Changing an antibody Fv against an ACB domain

The target is an ACB (acyl-CoA-binding) domain-containing protein from Ecdysozoa, and the sequence may be just one domain of it.

Target sequence: MGSAVEEAFEKSAADVRNLKSRPTDSELLEVYGLYKQATVGDNNEDAPRFLEFKAKSKWSAWKSYEGISKEEAMQKYTEKVQELVKKYGLT

Starting Fv: VH: EVKLEESGGGLVQPGGSMKLSCVASRFNIRLLAMNWVRQSPEKGLEWVAQIEPKPLNYATHYAESVKGRFTISRDDSKSSVYLQMNNLRAEDTGIYYCTGAFFKNWGQGTLVTVSA VL: DIVMTQAAPSVPVTPGESVSISCRSSKSVLNDNGISLLYWFLQRPGQSPQLLIYRASDRHSGVPDRFSGSGSGTAFTLRISRVEAEDVGVYYCMQSFEDKLTFGAGTKLELK

Structure prediction before any mutation:
Amino acid sequence: MGSAVEEAFEKSAADVRNLKSRPTDSELLEVYGLYKQATVGDNNEDAPRFLEFKAKSKWSAWKSYEGISKEEAMQKYTEKVQELVKKYGLT
Amino acid sequence: EVKLEESGGGLVQPGGSMKLSCVASRFNIRLLAMNWVRQSPEKGLEWVAQIEPKPLNYATHYAESVKGRFTISRDDSKSSVYLQMNNLRAEDTGIYYCTGAFFKNWGQGTLVTVSA
Amino acid sequence: DIVMTQAAPSVPVTPGESVSISCRSSKSVLNDNGISLLYWFLQRPGQSPQLLIYRASDRHSGVPDRFSGSGSGTAFTLRISRVEAEDVGVYYCMQSFEDKLTFGAGTKLELK
């Protein structure tokens, strides 16, 4: 069953959708990368070649957390979302 | 608000060298490709160079007109991008912009004038 | 290198009218996912370029819906309905299909 870490992660995933203002692209990429690392693990996809810059940035964000366990990624995701909630507020 | 600020431009003689800097504030560039784009009356906007982020091994790309003479680099801990320009020519004269990923953020530009 | 051609160097317009600006690429900029890697920028007098459209038709956040992009592959159009005085400036298309980016020469929108 969900641990305290998993429960906090799931709450944070809900909270990030309810921010009062849109975070910067850099903040959204960090959240995306941590989410993929927490849910999938390491990025084993080939580096993009002809993808649009947004797709390349998403791939890079996920790749940047390579080697971090799923549990550690959940903790970092929760911390990042809490920073965003403090910065932007919740609806 | 995200802000990019270029600096380091000025007057330089043909064959000379100059290094441009771009500092990002309130914006983390570590996951983003960064670009230099220049502008002259004769050619309008012209892409100059791009540097990829660390997960793409800091790969660099250059316009053919500057390849071998210009070097783009970055220091993510300082939120900074640089353009080292060597063996400058009159045709390199222009306003040099730093622009971030997705081309949403542009600095105000720094003027480079190459003249004897 | 992919050559981007904006055939009209300037387009005169009266405020309230609609206008279209064309851009053609020498080679398809359509990627394997069916996305045309084509951008539109506006540069107002004395200002830096600003993004209007990406992926040929997607408006950047904060860009009014009177700006619209269309086209695919090699032929692209920026349409501006109900032109306002603040729309005056130079419009550039740009492709990012390959690892070298190229701009069109620009089209200046001028008030009559």

The site is mostly helical, taking in target D25, S26, L29, E30 and much of the stretch from F53 to Y65, with loop residues such as F50 and E52 alongside. Numbering runs sequentially along each chain, following no antibody scheme, and binder residues are marked heavy or light. Every structure and outcome here reflects a computer prediction, not a laboratory measurement. Each mutant is built on and compared with the baseline, the best design so far.

1. Q: Light R55, in CDR-L2, rests against target E52. Can light R55->H be regarded as beneficial for predicted engagement of the target?
A: No, it is detrimental. Histidine makes no lasting contact with the target, although heavy Q50 and H61 now reach target F50, and heavy Q50 hydrogen-bonds to target K56. A shorter, mostly neutral side chain probably suits the acidic patch less well than arginine does. The starting design remains the baseline.

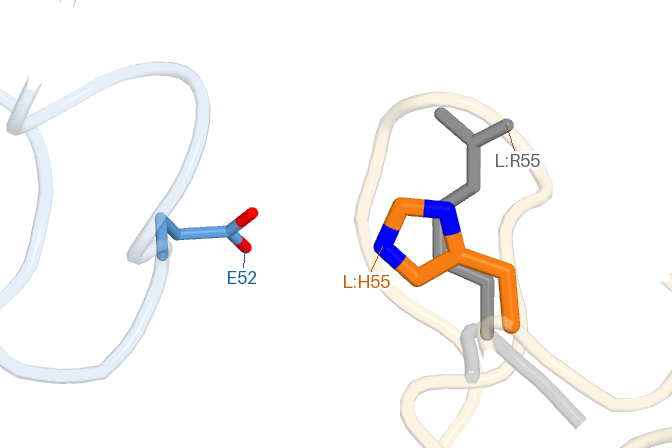
Light R55->H beside target E52, with the old side chain in gray, the new one in orange and the target in blue. Throughout, dashed lines are the polar contacts of just the one model drawn; only those that persist from model to model count as bonds in the text.

2. Q: Heavy P55, in CDR-H2, lies against target S60, K63 and S64. Does the heavy P55->Q variant gain or lose predicted affinity?
A: It loses affinity and is set aside. Glutamine touches the same residues, but heavy F102 leaves target S57, and light R55 leaves target E52 and ends up near the like charge of target K54. The longer side chain may nudge the Fv out of position.

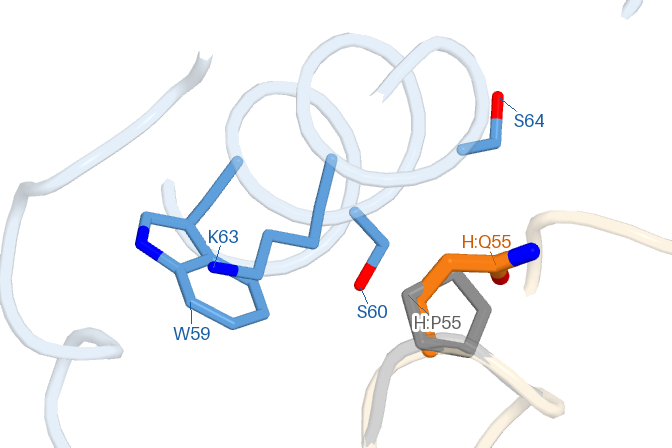
Heavy P55->Q with target W59, S60, K63 and S64.

3. Q: Heavy F102, in CDR-H3, nestles among target D25, F53, K54 and S57. Would heavy F102->E tighten or loosen the modelled grip on the target?
A: Loosen it, so phenylalanine stays. Glutamate keeps only target K54. The heavy chain gains contacts with target F50 and K56, but light L37 and R55 lose target E52, and light S96 loses target F53. A carboxylate is probably a poor substitute for a broad ring, especially near acidic target D25.

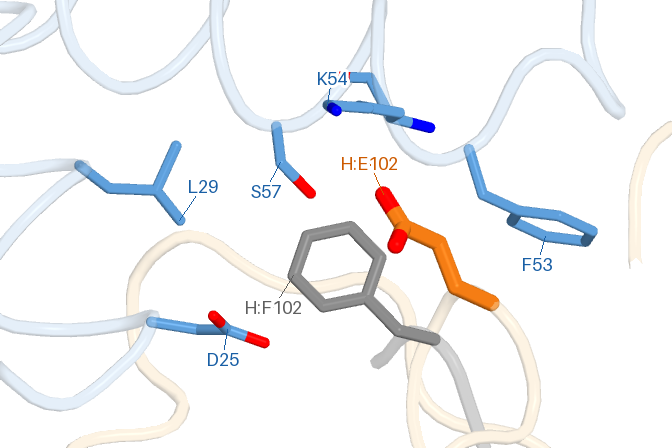
Heavy F102->E with target D25, L29, F53, K54 and S57.

4. Q: Heavy P55 sits on the target helix at S60, K63 and S64. Is predicted binding worse or better with heavy P55->G?
A: Better, and this mutant becomes the baseline. Glycine only grazes target W59, S60, K63 and S64. Heavy L56 now reaches target S60 and light Y39 reaches target F53, though heavy N28 loses its hydrogen bond to target E30. Removing the ring may let the loop flex and the surrounding residues settle closer.

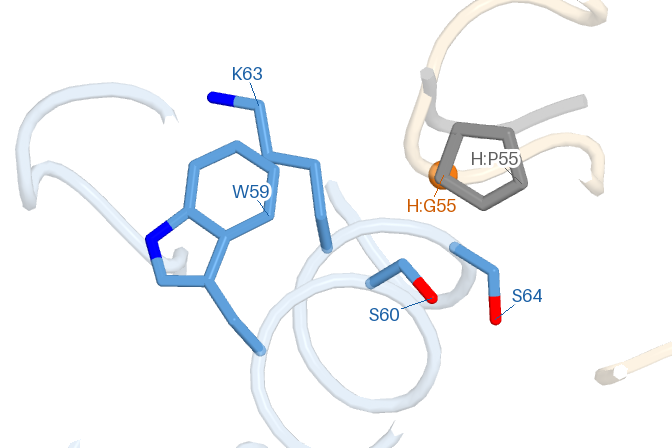
Heavy P55->G with target W59, S60, K63 and S64.

5. Q: Heavy G55 skims target W59, S60, K63 and S64. What consequence does heavy G55->H have for computed binding?
A: Binding becomes much weaker, and glycine stays. Histidine presses on target K63 and S64, and heavy A101 meets target F53. However, heavy F102 leaves target S57, and hydrogen bonds disappear between heavy R30 and target Y65 and between light N31 and the target F50 backbone. Bulk here seems to disturb distant parts of the interface.

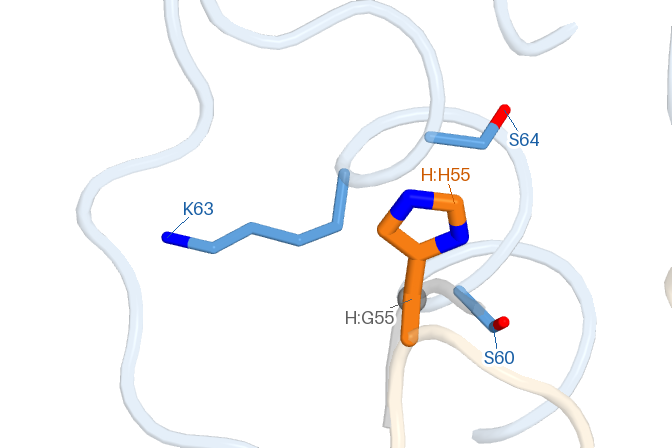
Heavy G55->H with target S60, K63 and S64.

6. Q: Heavy K104, in CDR-H3, forms a salt bridge with target D25 while lying near positively charged target R22. Is predicted binding lost with heavy K104->R?
A: No, it is preserved at about the same level, and the baseline stands. Arginine keeps both the salt bridge and the nearness to target R22, so the balance of attraction and repulsion presumably changes little.

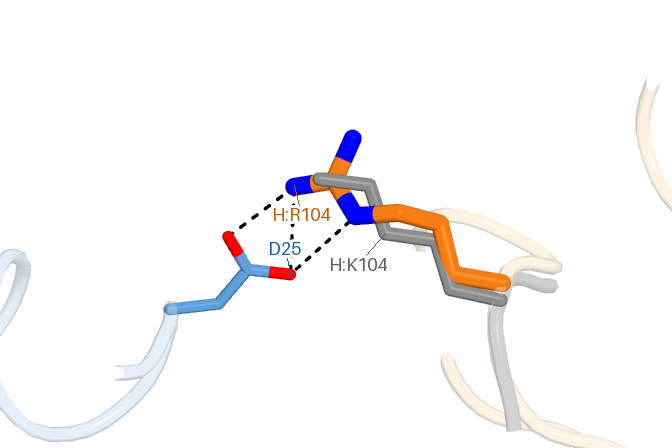
Heavy K104->R with target D25.

7. Q: Heavy G55 has no side chain and only brushes the target helix from W59 to S64. Can heavy G55->A be expected to benefit engagement of the target?
A: No, it is detrimental and is dropped. Alanine touches target S60 and K63, while heavy L56 loses target S60. Even a methyl group may hold the loop away, or the backbone may need a shape that glycine adopts more easily.

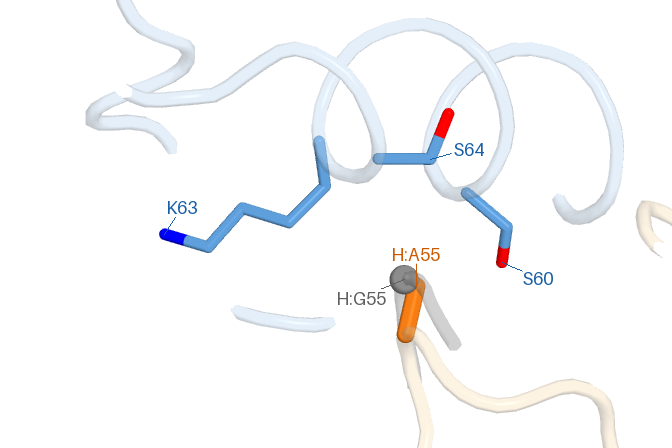
Heavy G55->A with target S60, K63 and S64.

8. Q: Heavy L56, in CDR-H2, leans on target P48, K56, W59 and S60. Is the heavy L56->A variant predicted to gain or lose affinity?
A: Neither; affinity is about unchanged, and leucine is retained. Alanine makes only a glancing contact with target S60. The contacts do not explain why losing so much packing costs so little.

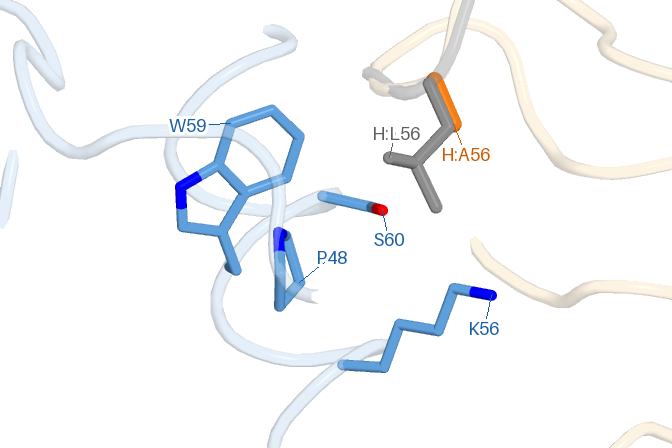
Heavy L56->A with target P48, K56, W59 and S60.

9. Q: Heavy G55 passes lightly over target W59, S60, K63 and S64. Would heavy G55->L tighten or loosen the predicted grip?
A: Loosen it greatly, so glycine remains. The mutant cannot be placed reliably on the target, which leaves no new contacts to interpret. Alongside alanine and histidine, it suggests that this position has little room for a side chain.

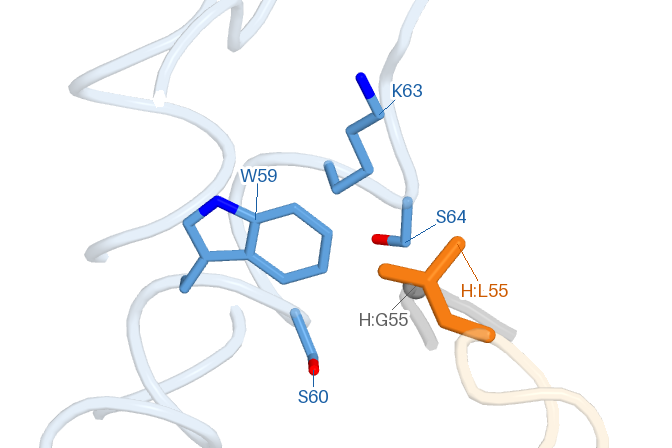
Heavy G55->L with target W59, S60, K63 and S64.

10. Q: Heavy K104 pairs with the charge of target D25, close to target R22. Is modelled binding worse or better with heavy K104->N?
A: Better, and the change joins heavy P55->G in the baseline. Asparagine hydrogen-bonds to target D25 and brings no positive charge near target R22. Relief from that repulsion probably outweighs the lost salt bridge, which would also explain why arginine offers no gain.

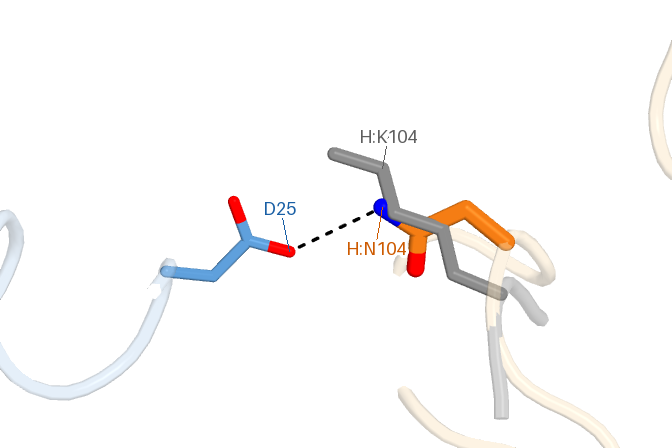
Heavy K104->N with target D25.

11. Q: Light S96, in CDR-L3, touches the ring of target F53. What is the predicted consequence of light S96->L for binding?
A: Binding becomes weaker, and serine is kept. Leucine still touches target F53, but light L101 no longer does, while heavy K54 picks up target S64. The larger side chain seems to crowd out a neighbour instead of adding useful hydrophobic surface.

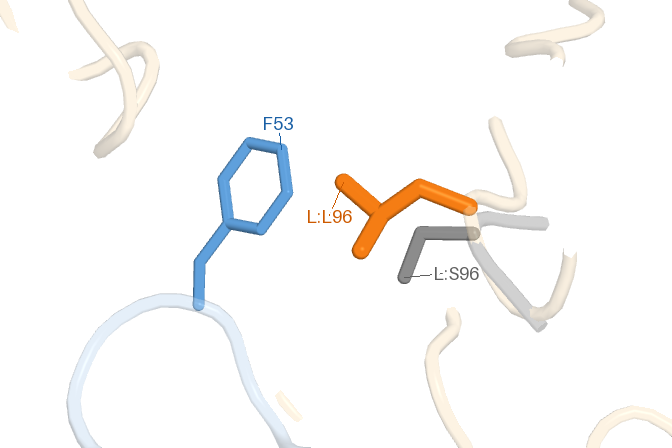
Light S96->L with target F53.

12. Q: Light K100, in CDR-L3, has no persistent contact with the target. Is binding expected to be lost with light K100->R?
A: No, it is essentially preserved, and the baseline stays. Arginine does not engage the target either, so exchanging these positive side chains probably goes unfelt at the interface.

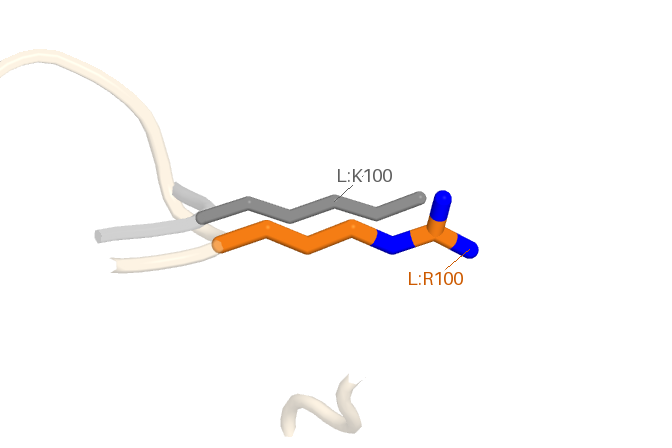
Light K100->R, with no target residue near enough to be drawn.

13. Q: Light F97, in CDR-L3, lies against target F50. Can light F97->Y be regarded as beneficial for computed engagement?
A: No, it is inconsequential and is not carried forward. Tyrosine keeps the contact with target F50, and heavy K54 gains one with target S64. The shared aromatic ring likely does the work, with the hydroxyl adding little.

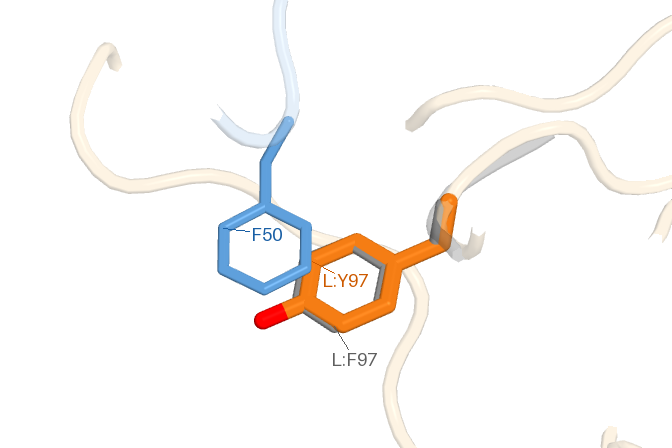
Light F97->Y with target F50.

14. Q: Heavy E52, in CDR-H2, forms a salt bridge with target K56. Does the heavy E52->L variant gain or lose affinity in the prediction?
A: It loses affinity, so glutamate stays. Leucine holds no regular contact with the target. The likely cost is the salt bridge, since a hydrocarbon side chain cannot offset the lysine's charge.

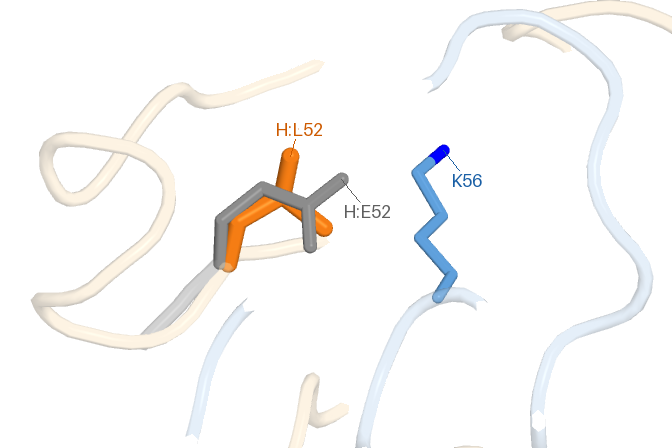
Heavy E52->L with target K56.

15. Q: Heavy K54, in CDR-H2, is only just in reach of target S64. Would heavy K54->R be expected to tighten or loosen the grip?
A: Neither, likely, and lysine remains. Arginine adds a hydrogen bond to the backbone of target S64. Such a bond at the rim of the site may do little more than replace one with water.

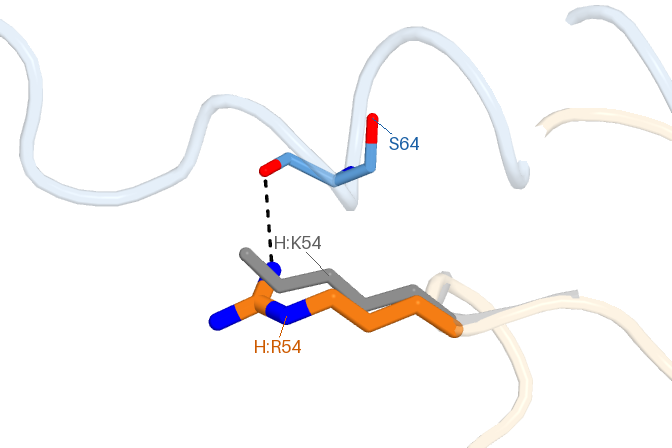
Heavy K54->R with target S64.

16. Q: The ring of heavy F102 contacts target D25, F53, K54 and S57. Is predicted binding worse or better with heavy F102->Q?
A: Worse, and the baseline holds. Like glutamate, glutamine retains only target K54. Because the neutral side chain also does poorly, the loss of the ring's broad packing is a likelier common cause than charge.

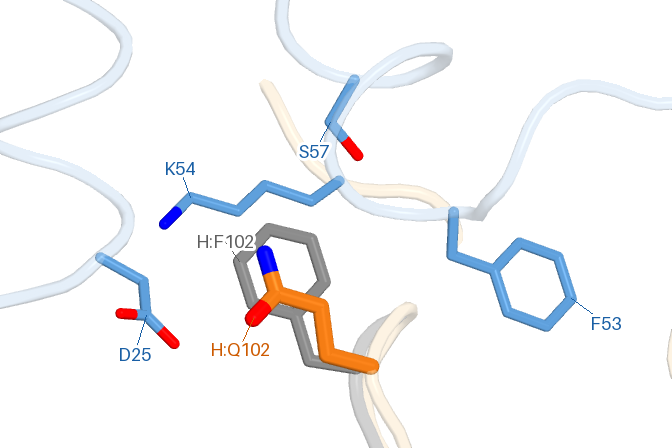
Heavy F102->Q with target D25, F53, K54 and S57.

17. Q: Heavy A101, in CDR-H3, makes faint contact with target F53 and S57. What consequence does heavy A101->V have for modelled binding?
A: Binding becomes stronger, and valine enters the baseline. It sits firmly against target F53. Its extra methyl groups probably fill a small gap beside that ring.

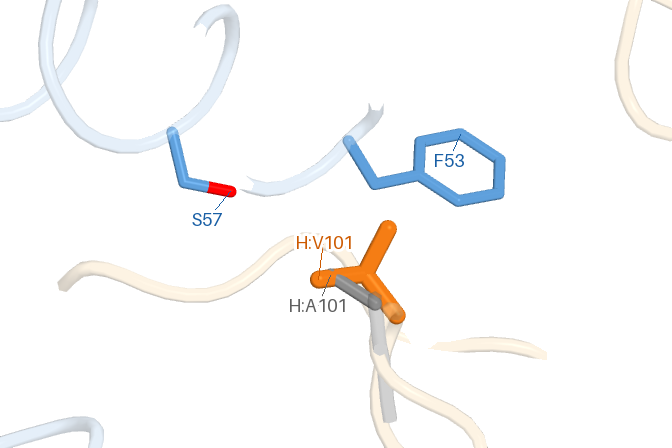
Heavy A101->V with target F53 and S57.

18. Q: Light F97 still meets target F50 in the baseline that now carries heavy V101. Is predicted binding lost with light F97->Y in this setting?
A: No, it is preserved with no clear gain, so phenylalanine stays. Tyrosine again rests on target F50, which suggests that either ring serves.

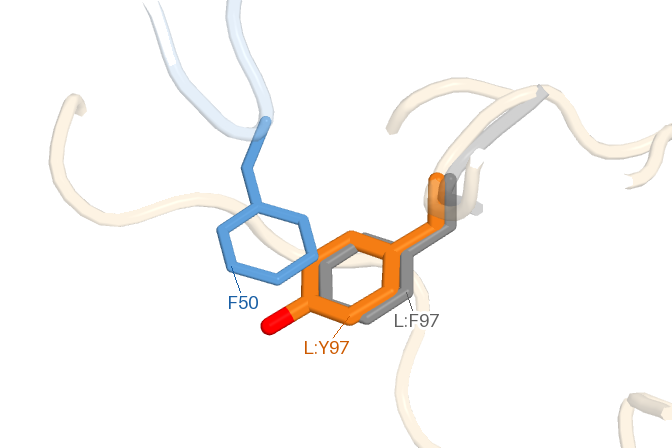
Light F97->Y with target F50.

The best design overall is mutant 17, which carries heavy P55->G + K104->N + A101->V and the original light chain. It is predicted to bind far better than the starting design, and its interface is modelled with confidence.

Final Fv: VH: EVKLEESGGGLVQPGGSMKLSCVASRFNIRLLAMNWVRQSPEKGLEWVAQIEPKGLNYATHYAESVKGRFTISRDDSKSSVYLQMNNLRAEDTGIYYCTGVFFNNWGQGTLVTVSA VL: DIVMTQAAPSVPVTPGESVSISCRSSKSVLNDNGISLLYWFLQRPGQSPQLLIYRASDRHSGVPDRFSGSGSGTAFTLRISRVEAEDVGVYYCMQSFEDKLTFGAGTKLELK

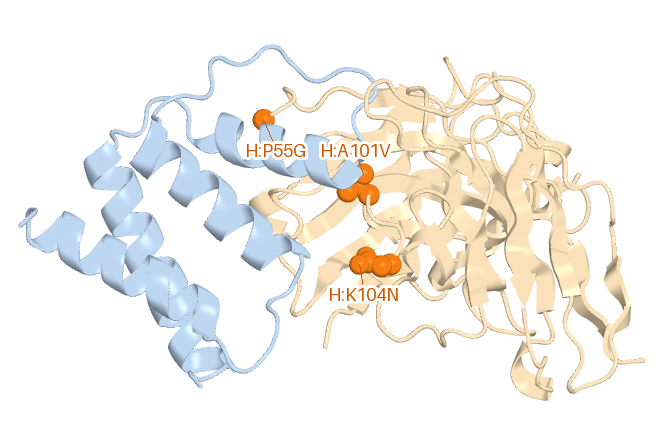
The whole final complex, with the target in pale blue, the binder in pale orange and the side chains that differ from the start as orange spheres.

The predictions favor a closely fitted, largely hydrophobic cradle for target F53, made by heavy V101, F102 and F103 with light Y39, S96 and L101. Heavy 101 does better with valine than alanine, heavy 102 with its aromatic ring than a polar side chain, and light 96 with small serine than leucine.

Around that core, they favor an acid at heavy 52 for target K56, arginine at light 55 beside target E52, and a neutral hydrogen-bonding side chain at heavy 104, where target D25 has R22 nearby. Heavy 55, facing target S60, K63 and S64, does best as glycine. Heavy N28, R30, L31 and L32 also contact the helix bearing target S26, L29 and E30, but no mutant tests them. There is latitude at heavy 54 and 56 and light 97 and 100, at least for the changes tried.

The predictions argue against a side chain at heavy 55, especially a bulky one, against crowding target F53 from light 96, and against giving up the heavy F102 ring, the heavy E52 salt bridge or light R55. They also suggest keeping positive charge away from target R22, even at the price of a salt bridge.